# Minibinder mutations against a CarD-like/TRCF domain protein

The target was the CarD-like/TRCF RNAP-interacting domain-containing protein from candidate division MSBL1, possibly just one domain of it.

Target sequence: MEIRGSVVISSEKPAARVYSFDLKFTGGKRTRFYRKLSGYSSKTIKEDKEGRKKVYQNTYPGILTPIPHVHLGRSVIAVPQKAAKKLDSFFEDPRWTPRELHSFDAILPSNQRLKAMNSTLDRIELTSSRTLREELNSLLATLSGGKIDREDLARIRKVLRAARRLMEMDWSENREFSKSFRERLAPLKKCLD

Starting binder sequence: MKFELVYDPERGEVFVVIGGKVLAYMLLRQRKFKHGASEKQRMKAFNAVIKVVIEDYEEKEKK

All structures and binding outcomes here were computational predictions, and none was measured.

## Candidate 1: F to L at position 33

Binder loop residue F33, which lay against target E92 and L101, became leucine. Predicted affinity decreased, so the starting design remained the parent sequence. L33 kept target L101 but lost E92, suggesting that the smaller side chain could not span the patch covered by the ring.

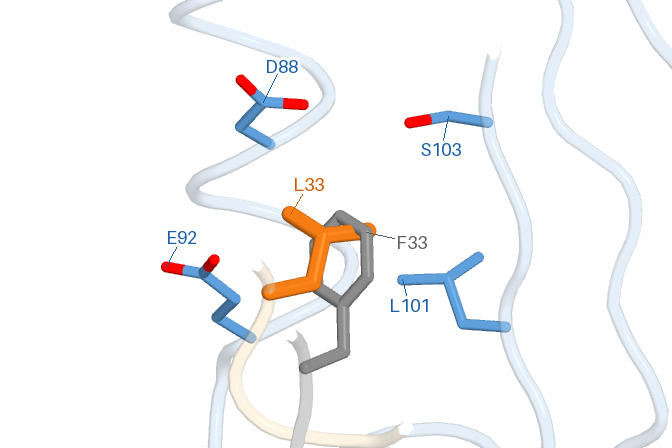
F to L at position 33 beside target D88, E92, L101 and S103, with the old side chain gray, the new one orange and target residues blue. Each close-up shows one of several predicted models, with close polar atoms joined by dashes; some don't hold up in repeat predictions, and the text doesn't count them.

## Candidate 2: L to R at position 23 and Y to I at position 25

Both mutations fell in the binder's third strand. L23 had no consistent target contact, while Y25 touched target P14 and I107 and hydrogen-bonded to the backbones of E12 and I107.

The modelled interaction became much stronger, and this became the parent sequence. I25 kept only the I107 contacts, and R23 grazed target I107, L108 and P109. Elsewhere, binder L27 reached target P14, and binder D56 hydrogen-bonded to target Q112. Isoleucine favors strands and may have helped seat this one, but neither mutation was tested alone.

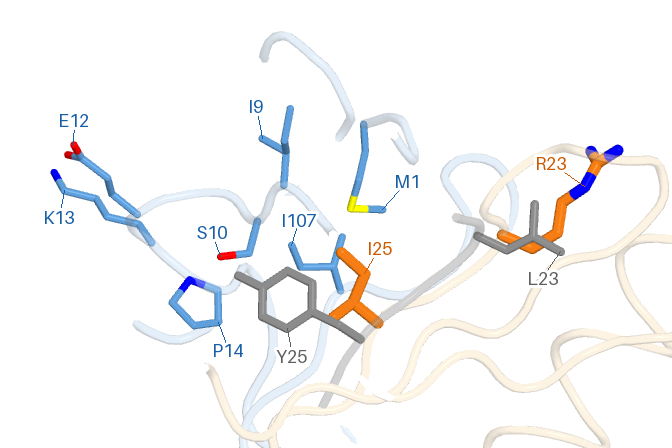
L to R at position 23 and Y to I at position 25, with target I9, E12, P14 and I107.

## Candidate 3: L to F at position 27

In the same strand, binder L27 touched target P14 and D105 and shared a backbone hydrogen bond with D105. With phenylalanine there, predicted affinity increased, and the mutation was carried forward. F27 preserved those contacts and added target A106 and I107. The broader ring probably covered more nonpolar surface without disturbing the strand pairing.

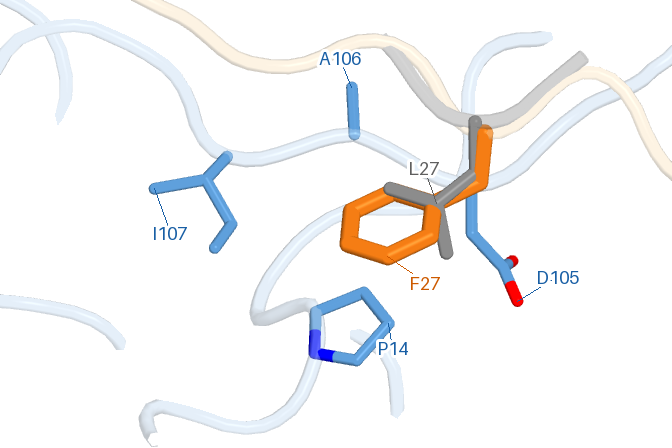
L to F at position 27, with target P14, D105, A106 and I107.

## Candidate 4: V to I at position 22

Binder V22, also in the third strand, only brushed target I9. Isoleucine left the modelled interaction essentially unchanged and was not kept. I22 rested against target V8, perhaps trading one small nonpolar contact for another.

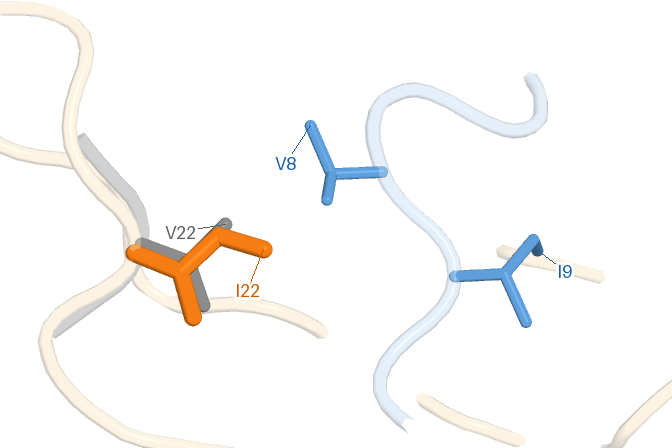
V to I at position 22, with target V8 and I9.

## Candidate 5: D to G at position 56

D56, in the binder's helix, sat against target P109 and Q112 and hydrogen-bonded to Q112. Replacing it with glycine weakened the modelled interaction, and the parent sequence stayed. G56 scarcely reached Q112, and a salt bridge from binder E59 to target K115 disappeared. Losing the side chain's contacts was a likely cause, and glycine may also have loosened the helix.

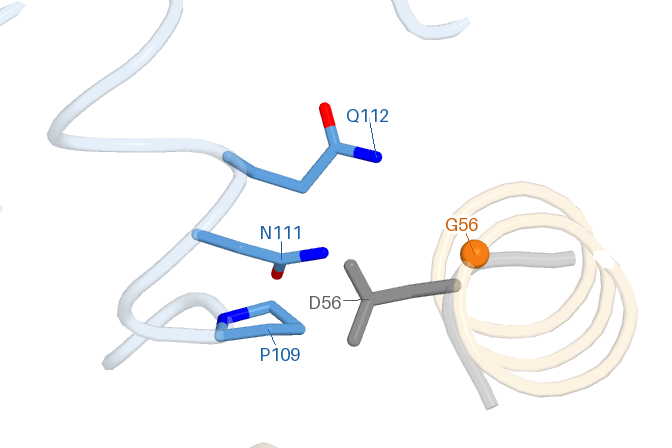
D to G at position 56, with target P109, N111 and Q112.

## Candidate 6: D to F at position 56

The same aspartate, with its contacts to target P109 and Q112, next became phenylalanine. Predicted affinity decreased sharply, and the mutation was discarded. The binder could not be placed reliably, so no new contacts could be read. Taken with the glycine result, this suggested a preference for a compact hydrogen-bonding side chain.

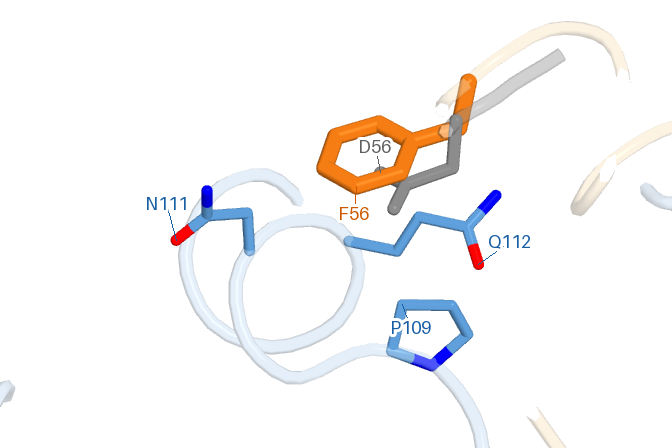
D to F at position 56, with target P109, N111 and Q112.

## Candidate 7: E to Q at position 13

Binder E13, in the second strand, had no lasting contact with the target. Glutamine made little difference to predicted affinity, so the parent sequence stood. Q13 only skimmed target I9, and the charge was probably too peripheral to matter.

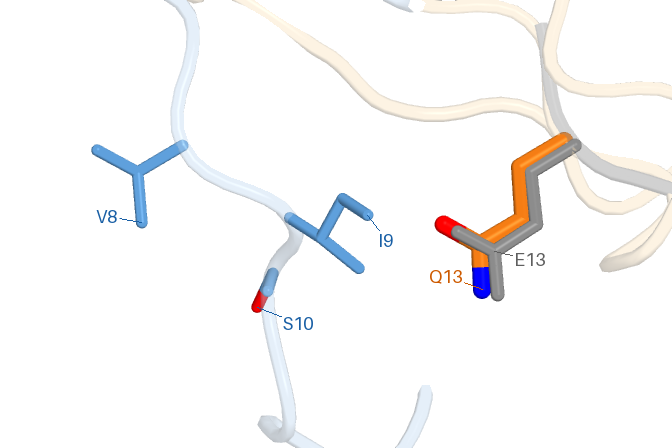
E to Q at position 13, with target V8, I9 and S10.

## Candidate 8: R to H at position 31

Binder loop residue R31 lay against target R17, bringing positive charges together, and made a backbone hydrogen bond with target S103. Histidine strengthened the modelled interaction and joined the parent sequence.

H31 retained the backbone bond, hydrogen-bonded to target R17 and D105, and nestled against both as well as S103 and F104. A mostly neutral ring able to donate and accept hydrogen bonds likely relieved the repulsion while suiting this mixed-charge patch.

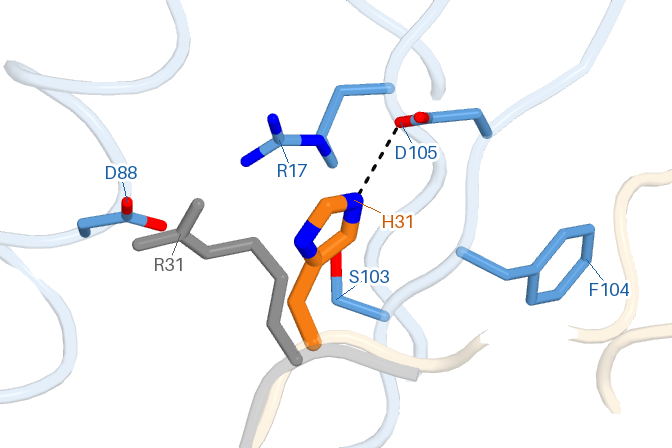
R to H at position 31, with target R17, D88, S103, F104 and D105.

## Candidate 9: V to A at position 49

V49, in the binder's helix, pressed against target F104. When it became alanine, predicted affinity decreased, and valine was retained. A49 lost F104 and made only glancing contact with target L72. The shorter side chain probably left a hydrophobic gap that a new hydrogen bond from binder D56 to target N111 did not offset.

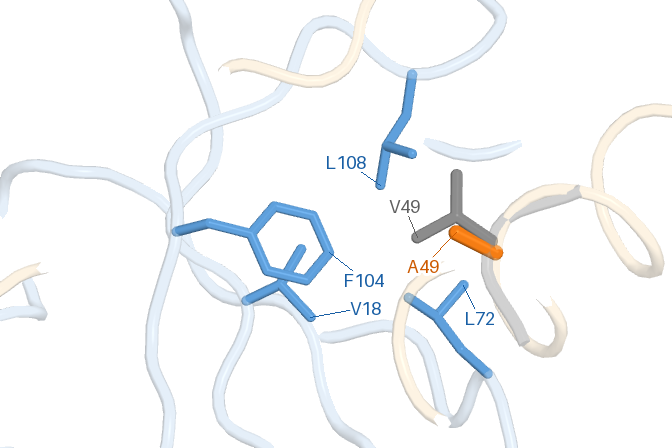
V to A at position 49, with target V18, L72, F104 and L108.

## Candidate 10: V to I at position 6

Binder V6, in the first strand, was in faint contact with target I3. The modelled interaction was about as strong with isoleucine, which was not adopted. I6 had no regular partner, and binder V17 lost target I3, suggesting that these edge contacts contributed little.

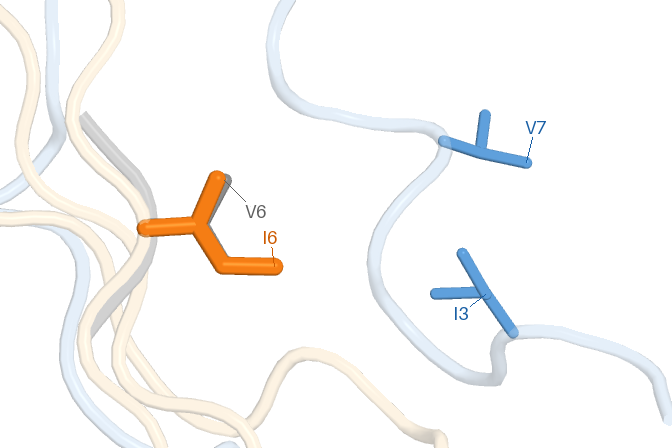
V to I at position 6, with target I3 and V7.

## Candidate 11: H to K at position 31 and K to F at position 32

In the binder's loop, H31 hydrogen-bonded to target R17, S103 and D105, whereas K32 had no stable target contact. The paired mutations lowered predicted affinity and were dropped.

K31 disengaged, and F32 took over the patch of target R17, S103, F104 and D105 without histidine's hydrogen bonds. Binder Q30 lost target H102, and binder G36 lost its backbone bond to target L101. The loop may have shifted unfavorably, though neither mutation could be blamed alone.

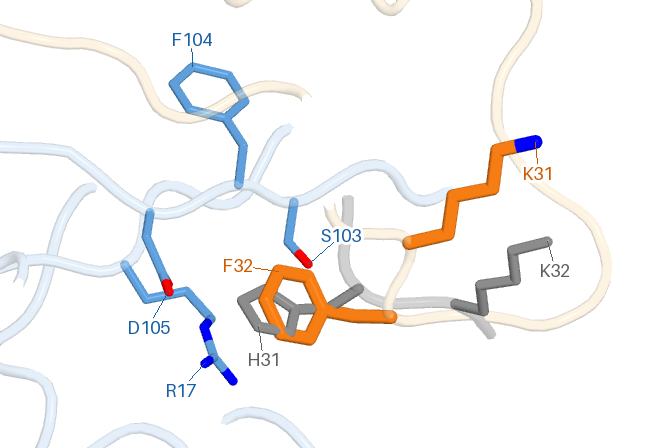
H to K at position 31 and K to F at position 32, with target R17, S103, F104 and D105.

## Candidate 12: Q to D at position 30 and H to K at position 31

Binder Q30 touched and hydrogen-bonded to target H102, next to H31 and its bonds to target R17, S103 and D105. With both replaced, the modelled interaction got weaker, and the parent sequence held.

D30 had no persistent contact, K31 lay against target H102, and binder F33 lost target D88 and S103. The missing hydrogen bonds plausibly explained the decline, but the mutations' separate effects were unknown.

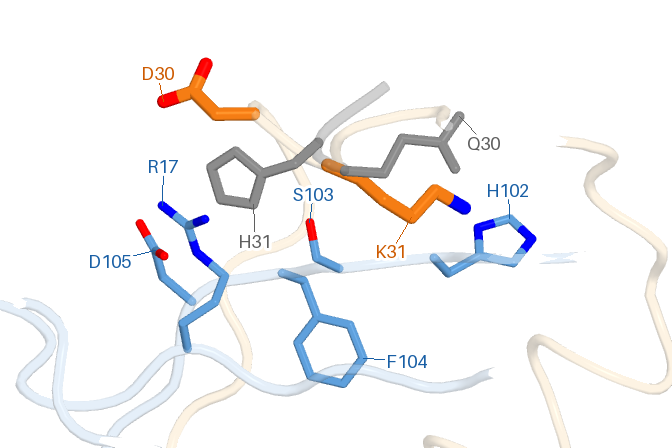
Q to D at position 30 and H to K at position 31, with target R17, H102, S103 and D105.

## Candidate 13: Q to D at position 30 and K to F at position 32

This candidate changed binder Q30, the partner of target H102, and the unengaged K32, while leaving H31 in place. Predicted affinity decreased, and neither mutation was kept.

D30 only grazed target S103, and F32 skimmed several target residues, including E92 and L101. Binder H31 no longer rested against target S103, and binder F33 lost target D88. Histidine apparently needed suitable neighbors, although the responsible mutation was again unresolved.

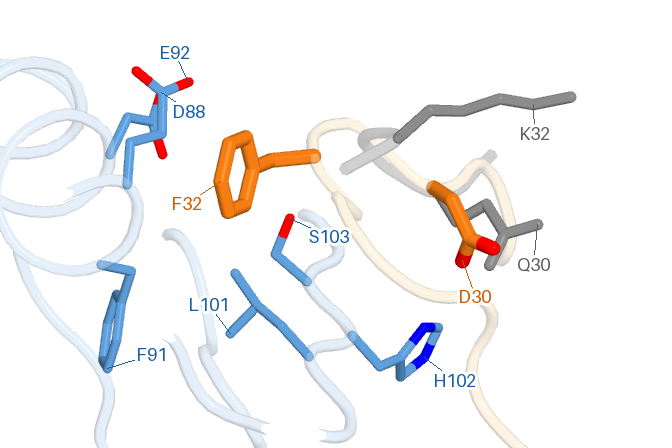
Q to D at position 30 and K to F at position 32, with target D88, E92, L101, H102 and S103.

## Candidate 14: V to I at position 53

Binder helix residue V53 rested on target P109. Isoleucine made the modelled interaction much weaker and was rejected. I53 still touched P109, while binder D56 lost its close packing with target Q112 and gained a hydrogen bond to N111. Extra bulk may have nudged the helix, but the contacts did not explain so large a loss.

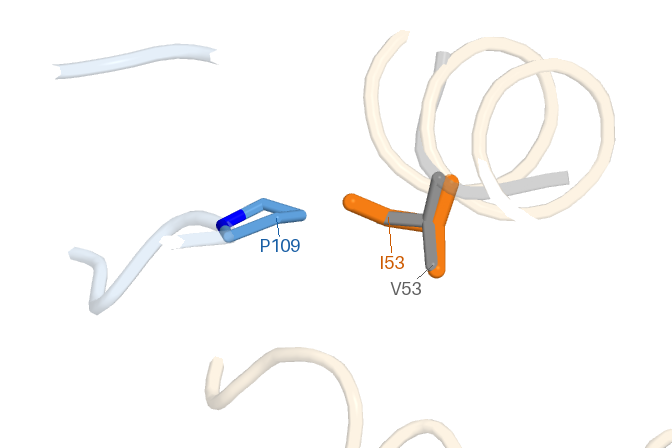
V to I at position 53, with target P109.

## Candidate 15: H to Y at position 31

Binder H31, which touched target F104 and hydrogen-bonded to R17, S103 and D105, became tyrosine. Predicted affinity stayed about level, so histidine remained. Y31 reproduced the same contacts, suggesting that either polar ring could serve here.

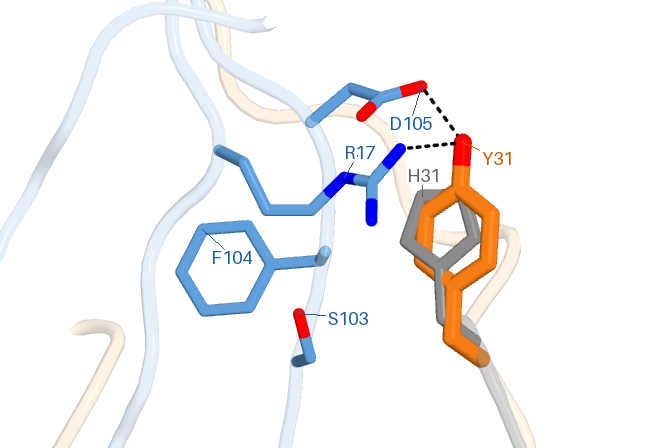
H to Y at position 31, with target R17, S103, F104 and D105.

## The resulting design

Candidate 8 was the best overall, carrying L to R at position 23, Y to I at position 25, L to F at position 27 and R to H at position 31. Its interface was confidently modelled, and its predicted affinity was far above that of the starting design.

Final binder sequence: MKFELVYDPERGEVFVVIGGKVRAIMFLRQHKFKHGASEKQRMKAFNAVIKVVIEDYEEKEKK

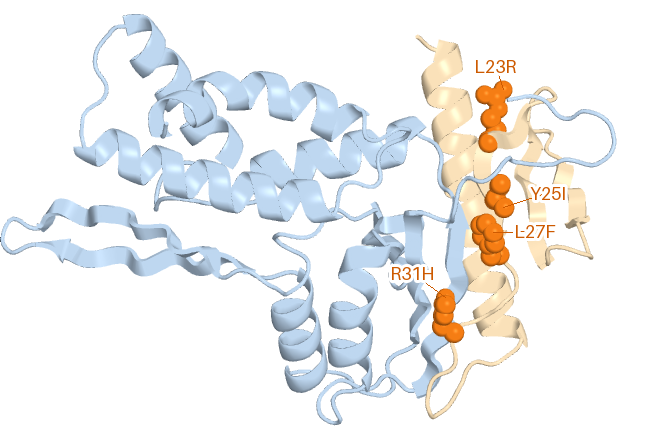
The final complex, with the target pale blue, the binder pale orange and side chains that differ from the start as orange spheres.

## What the predictions favored

The target's strand from L101 to I107 anchored the modelled interface through backbone hydrogen bonds with binder positions 25, 27, 31 and 36. The predictions favored phenylalanine over leucine at binder positions 27 and 33, and a polar ring, histidine or tyrosine, at position 31 facing target R17 and D105. Binder R23 and I25 were favored as a pair.

Along the binder's helix, the predictions favored valine at position 49 against target F104, valine at 53 against P109, and aspartate at 56 beside Q112. They argued against shrinking position 49, enlarging 53, putting glycine or phenylalanine at 56, and placing a positive charge at 31 near target R17. Keeping binder Q30, H31 and K32 together was preferred to every paired replacement tried, while conservative mutations at binder positions 6, 13 and 22 made little predicted difference.